Engineer: The target is DSBA oxidoreductase from Streptomyces: MNDASPARPVPVLDIWCELQCSDCRGALDDIRSLRARYGDRLELRLRHFPLEKHKHAFAAAQAAEEAIEQGQGWPYVEAVLARVEELDRGGEGFLVEVARELGLDAEEFDTALIDGRHILIVDADQAEGKAIGVTGTPTYVIDGQRLDGGKSQEGLRERIEEIADRLLADRG

The starting design is a 67-residue minibinder: MTKKLTKEEKKERFERHFKLVSERFEDLKEAIKEVKEGKGSLEDVLFELSRLKDHVKWFKRFVKNLL

Backbone model:
């Protein structure tokens, strides 16, 4: 017979990313493809790793968390990364402008960046990334396997798909 | 105009910022100690220094907004 097993958790792809990073911008096509291929069957989870050399990265990580809270995390991240040179020049003003363009509550973005409501999440991600050996972005983790994407995206999406497909097949 | 944190929320947030600065300073000291002992790297020191700088900056912003 059968039992009513609890819902199985979907596999998670952690993406250690930084919104001022041109290599993360270079990964956007792969991120979009994975989201389109798997939909809700694979959770793409943004993990923050602001790099020392990027002046606005810590603020951008907090802005991304605010966008997640308002229900448009990946659209926000994609919009910012696609225009990384504008982030370089415009800083926090650009971060708020993107929120406004997406129809998010831009005044709440300003408040979030002032009161630091998301810094604990950003700091925890940064510490965990360091502990598991993240040295650059993007870095992918799925099924405990770390895949470093900063030098080349070639073959990485296919490897991620291979792992994800195996995980989905094993879970039913 | 700011979104309204209650008096208790402001107190909790202030303590959170202070705790983060304090803990990151301890992490920086540990990274420096490891370099002195030949077990660490200046890249590790720079990482912790950058984290501390960010938390100091955001604590300062929070305090200024309370004024």
């Amino acid at each position: 017979m059968n039992d009513a097993s609890p819902a199985r958790p979907v596999p998670v792809l952690d993406i250690w990313c930084e919104l001022q990073c041109s290599d993360c911008r270079g990964a956007l096509d792969d991120i979009r493809s994975l989201r389109a291929r798997y939909g809700d069957r694979l959770e793409l989870r943004l993990r923050h790793f602001p790099l020392e050399k990027h002046k606005h990265a810590f603020a951008a990580a907090q802005a991304a968390e605010e966008a997640i809270e308002q229900g448009q995390g990946w659209p926000y991240v994609e919009a910012v990364l696609a225009r990384v040179e504008e982030l370089d020049r415009g800083g926090e003003g650009f971060l708020v402008e993107v929120a406004r363009e997406l129809g998010l509550d831009a005044e709440e973005f300003d408040t979030a960046l002032i009161d630091g409501r998301h810094i604990l999440i950003v700091d925890a991600d940064q510490a965990e990334g360091k502990a598991i050996g993240v040295t650059g972005t993007p870095t992918y983790v799925i099924d405990g396997q770390r895949l470093d994407g900063g030098k080349s995206q070639e073959g990485l999406r296919e490897r991620i798909e291979e792992i994800a497909d195996r995980l989905l097949a094993d879970r039913g | 105009m700011t979104k309204k944190l209650t008096k208790e929320e402001k107190k909790e947030r202030f303590e959170r910022h202070f705790k983060l600065v304090s803990e990151r300073f301890e992490d920086l000291k540990e990274a420096i100690k490891e370099v002195k002992e030949g077990k660490g790297s200046l890249e590790d020191v720079l990482f912790e220094l950058s984290r501390l700088k960010d938390h100091v900056k955001w604590f300062k912003r929070f305090v200024k907004n309370l004024l």

Where does it sit?

Analyst: Its two helices cover a mostly helical site, where the target's hydrophobic F58, I114, I119 and L120 lie among charged E52, E92, D115, D123 and K130. Every structure and binding effect here is computed, not measured.

Engineer: Is the predicted effect of D54->N/F62->V on affinity positive, negative or null?

Analyst: Negative. On the binder's second helix, N54 still meets target F58, but V62 only grazes target I114, whereas F62 rested against target D115. Valine may be too short.

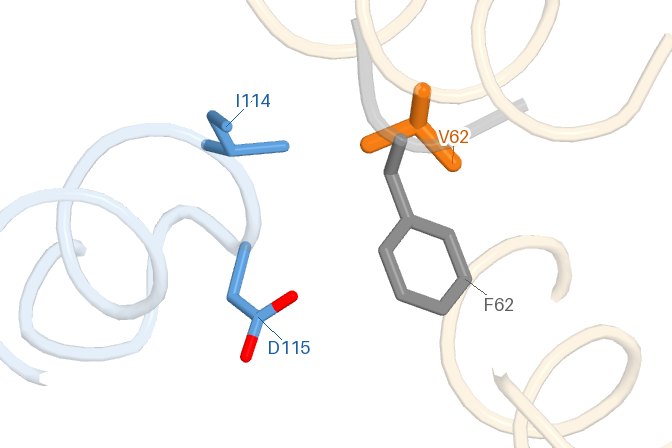
F62->V near I114 and D115, with the old side chain gray, the new one orange and target residues blue. Here and below, any dashes link polar atoms that lie close in one sampled model; the text follows the consensus of the predictions, so the two can differ.

Engineer: Is D54->N/W58->Q a predicted gain or loss for binding?

Analyst: Seemingly neither. On the same helix, W58 lay against target F58, A59, Q62 and L113. Glutamine instead hydrogen-bonds to target Q62 and the L113 and I114 backbone, perhaps offsetting the lost ring.

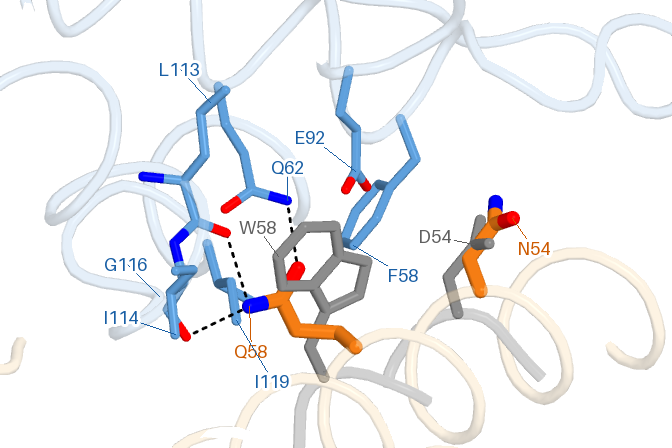
W58->Q/D54->N beside target F58, Q62, L113 and I114.

Engineer: So if I introduce E12->R/H17->K, does predicted binding go down?

Analyst: Yes, sharply, for no clear reason. On the first helix, position 12 makes no steady contact either way, and K17 keeps histidine's bond to the target's D115 backbone, though binder R13 loses its own.

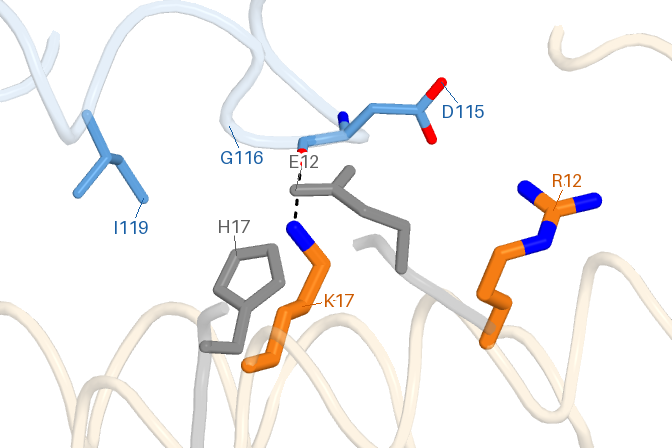
H17->K/E12->R with target D115, G116 and I119.

Engineer: Does R16->F/E43->D/H55->F give better predicted affinity than the working design?

Analyst: No, poorer. Binder F16 reaches target L120 and D43 brushes target K130, but F55 cannot make histidine's hydrogen bond to target D123. Binder R24 also loses its salt bridge there, so that acid may be left short of partners.

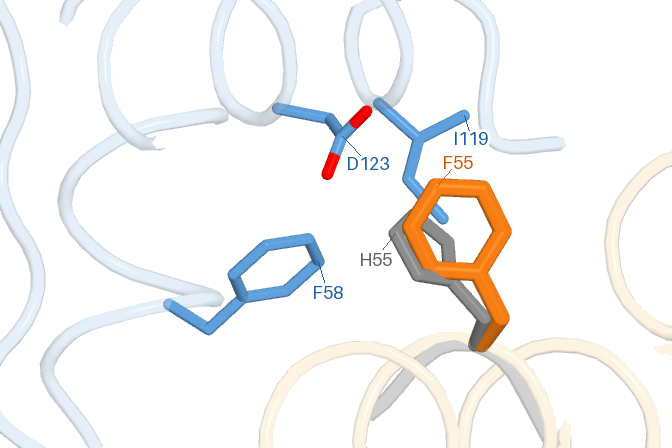
H55->F beside target F58, I119 and D123.

Engineer: What is the predicted effect of L5->Y/R51->I/W58->Y?

Analyst: Strongly negative, with no reliable placement on the target. Isoleucine cannot reproduce binder R51's salt bridge to target D123, but any of these mutations could contribute.

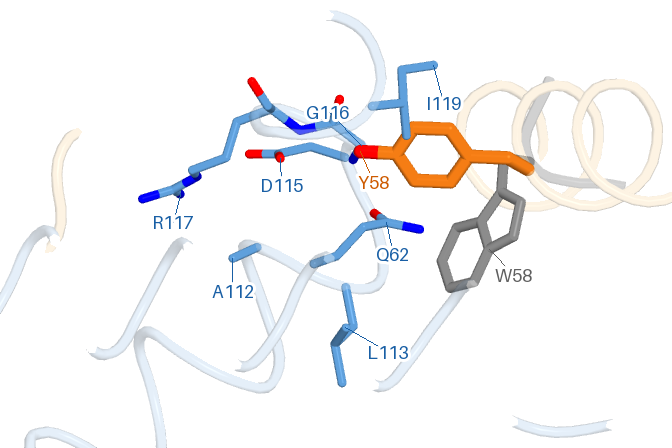
W58->Y overlaid on the earlier design's pose, near target Q62, L113 and I119.

Engineer: Would you expect R13->K/S50->Q/R51->Q to be a gain or a loss?

Analyst: Seemingly a large loss, and the binding mode is uncertain. The binder's arginines paired with target D115 and D123, and S50 sat against target E52. Neutralizing position 51 is one plausible cause.

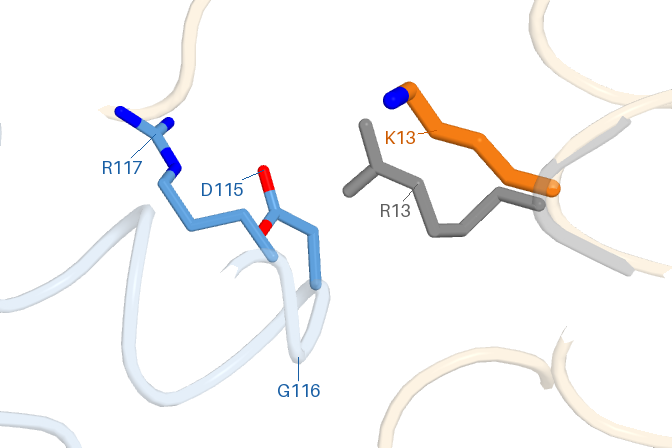
R13->K overlaid on the earlier design's pose, near target D115, G116 and R117.

Engineer: If I introduce M1->E/F47->S/S50->R, does modelled binding go down?

Analyst: Yes, steeply, with no dependable arrangement to inspect. Binder M1 was peripheral, but F47 lay against target F49, Q126 and K130, a surface serine is probably too small to cover.

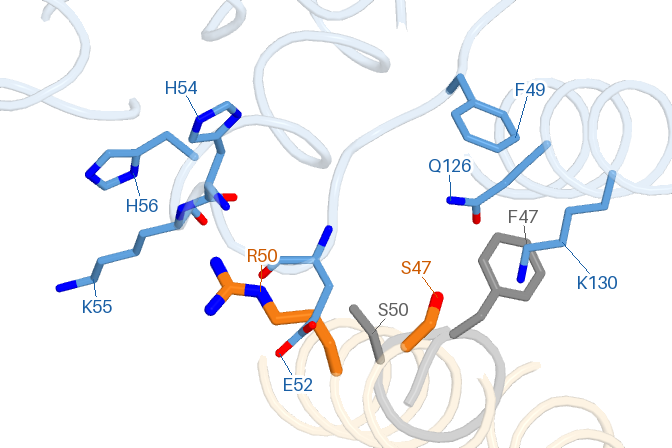
S50->R/F47->S with target F49, E52, Q126 and K130.

Engineer: Does D44->Q/S50->Y improve predicted affinity?

Analyst: No, it is far poorer, and the complex is unresolved. Glutamine lacks the charge that paired binder D44 with target K130, and tyrosine may crowd target E52.

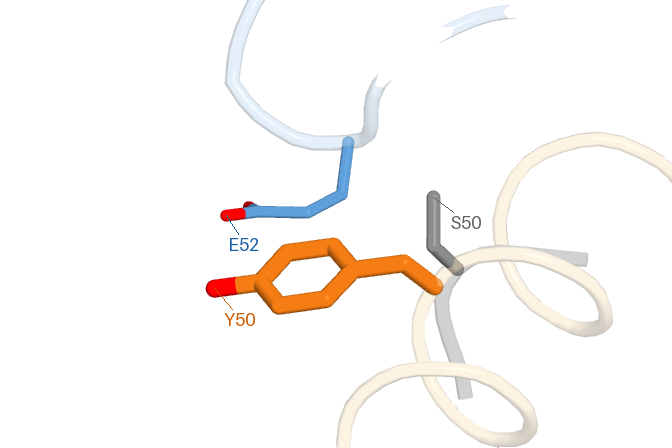
S50->Y beside target E52.

Engineer: Is the computed effect of L5->F/W58->Q positive, negative or null?

Analyst: Positive, so this becomes the working design. In the binder's N-terminal loop, L5 only skimmed target D115; F5 settles against target T111, I114 and D115. Binder Q58 again bonds to target Q62 and the L113 and I114 backbone. It brought no gain alongside N54, so the new ring probably contributes.

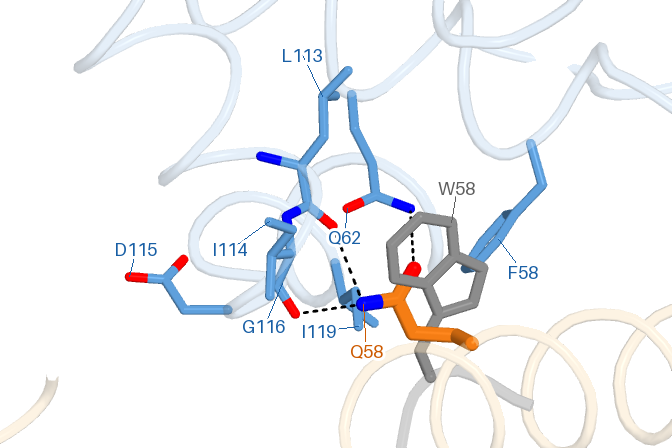
W58->Q among target F58, Q62, L113, I114 and I119.

Engineer: Is K3->Q/N65->M a gain or a loss in the predictions?

Analyst: Seemingly a wash. Binder position 3 lets go of target T111, while M65 touches target I114 as asparagine did. Both lie near the chain's ends and appear tolerant.

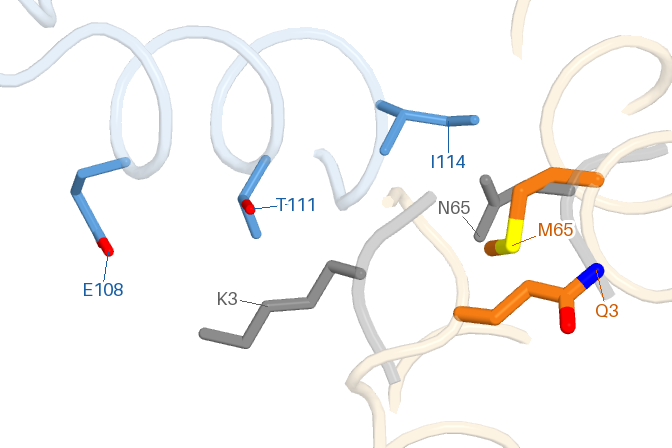
K3->Q/N65->M near target E108, T111 and I114.

Engineer: With K3->N/R61->K, does predicted binding drop?

Analyst: No, it holds steady. Binder N3 leaves target T111. K61 loses arginine's salt bridge to target D110 but keeps the one to E92 and bonds to the L113 backbone, so either positive side chain seems adequate.

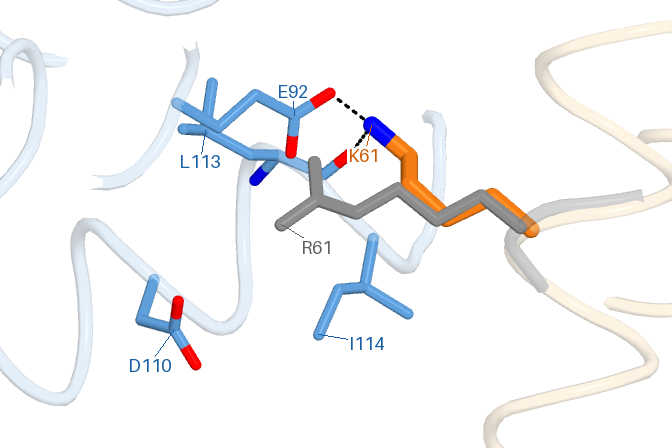
R61->K near target E92, D110 and L113.

Engineer: Does S50->H/Q58->W beat the working design on predicted affinity?

Analyst: No, it is poorer. Binder H50 adds a bond to the target's P50 backbone. Tryptophan keeps bonds to target Q62 and L113 but misses the I114 backbone. That loss or the bulk at 50 could be responsible.

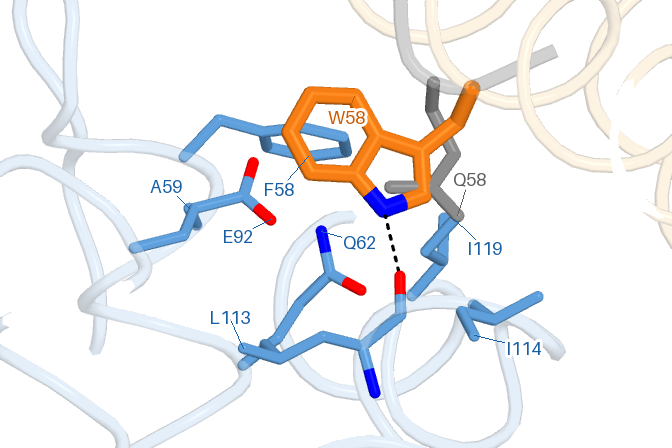
Q58->W among target F58, Q62, L113 and I114.

Engineer: How does R24->P/R51->L affect computed affinity?

Analyst: Very negatively. Binder P24 loses the salt bridge to target D123, and L51 scarcely reaches target Q126, where arginine rested. Proline may also distort the first helix.

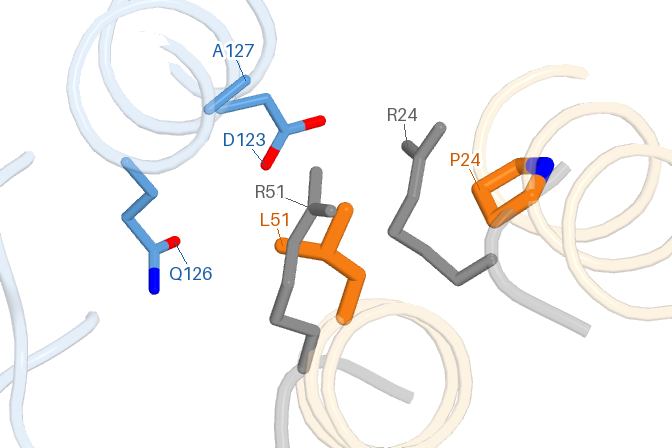
R51->L/R24->P near target D123, Q126 and A127.

Engineer: Do you expect T2->L/R16->F/S50->G to be a gain or a loss?

Analyst: Seemingly a gain, and it becomes the working design. Binder F16 trades arginine's backbone hydrogen bonds for packing against target G116 and L120, whose greasy side chain suits a ring. L2 brushes target T111, I114 and D115, and G50 eases off target E52. No mutation earns sole credit, and F16 also appeared in an earlier losing trial.

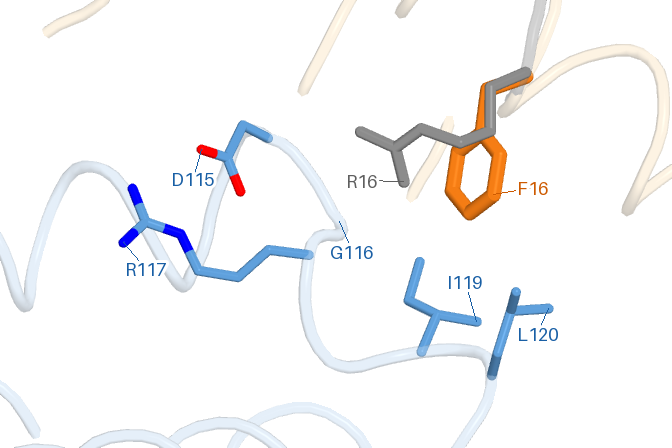
R16->F beside target D115, G116 and L120.

Engineer: So if I introduce F5->M/L46->F/Q58->R, does predicted binding fall?

Analyst: Yes, it drops. Binder F46 leans on target E52 and R58 pairs with target E92, but glutamine's bonds to target Q62 and I114 disappear, as does position 5's packing. Those losses apparently outweigh the additions.

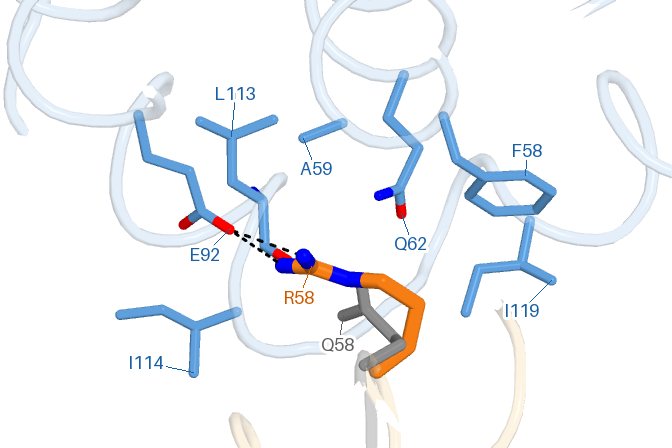
Q58->R near target Q62, E92, L113 and I114.

Engineer: Does Q58->W/R61->N give better modelled affinity?

Analyst: No, poorer. Tryptophan forfeits the bonds to target Q62 and I114. Binder N61, short and neutral, loses steady contact altogether, including the salt bridge to target E92 that lysine preserved.

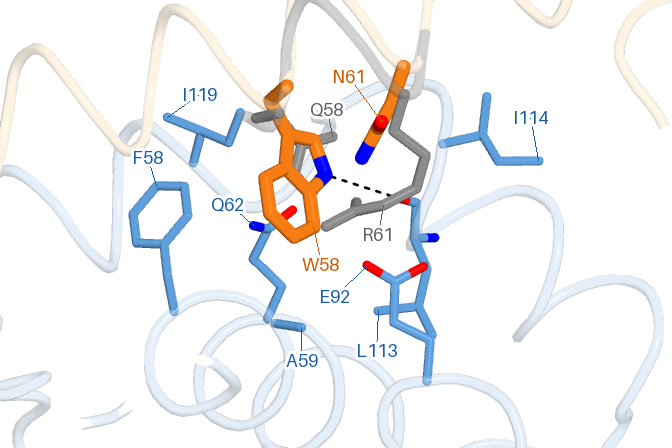
Q58->W/R61->N near target Q62, E92, L113 and I114.

Engineer: Is the predicted effect of F16->I/R24->T/R51->W positive, negative or null?

Analyst: Strongly negative. Binder I16 and T24 lose touch with the target, and W51 merely leans on target D123. Both arginine salt bridges to that acid are gone, along with the hydrogen bond to target Q126, which likely matters.

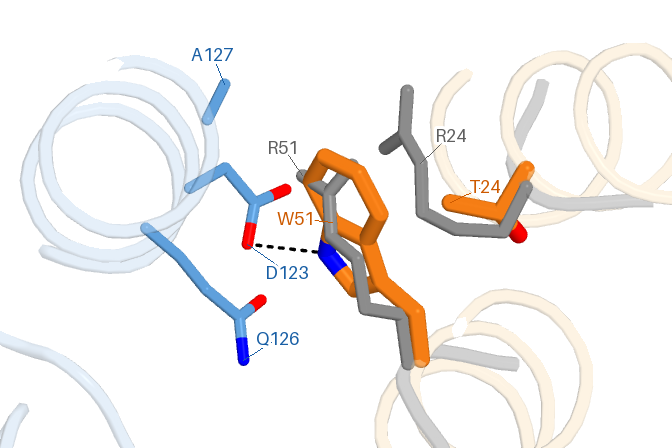
R51->W/R24->T near target D123, Q126 and A127.

Engineer: Is L20->G/Q58->Y a predicted gain or loss?

Analyst: Seemingly a large loss. Glycine removes the first helix's leucine from target I119 and L120, and may loosen that helix. Binder Y58 still meets target F58 and I119 but makes none of glutamine's hydrogen bonds.

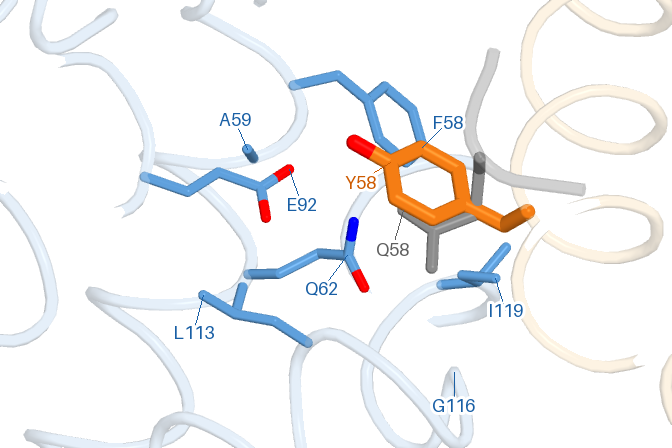
Q58->Y among target F58, Q62, L113 and I119.

Engineer: Which design comes out best overall?

Analyst: The one carrying T2->L/L5->F/R16->F/S50->G/W58->Q, with a confidently modelled interface and far better predicted binding than the start: MLKKFTKEEKKERFEFHFKLVSERFEDLKEAIKEVKEGKGSLEDVLFELGRLKDHVKQFKRFVKNLL

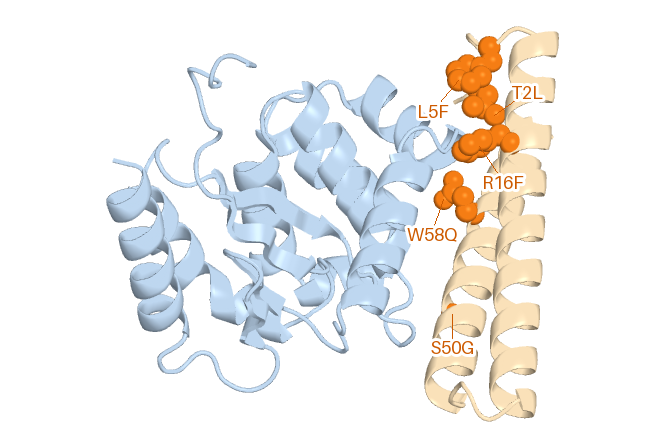
The final complex, target pale blue and binder pale orange, with side chains that differ from the start as orange spheres.

Engineer: What does this target want from a binder?

Analyst: Since mutations came in groups, single positions are inferences. The predictions favor arginines at binder 24 and 51 and histidine at 55 around target D123, a positive side chain at 61 for target E92, and aspartate at 44 for target K130. Glutamine suits binder 58, where target Q62 and exposed backbone offer hydrogen bonds.

They also favor hydrophobic packing: binder F5 near target T111, F16 and L20 over target L120, F47 against target F49, and F62 against target I114. Keep binder position 50 small, since every larger replacement came in a losing trial. Avoid stripping target D123 of polar partners, shrinking those hydrophobic side chains, or replacing binder Q58 with something bulkier.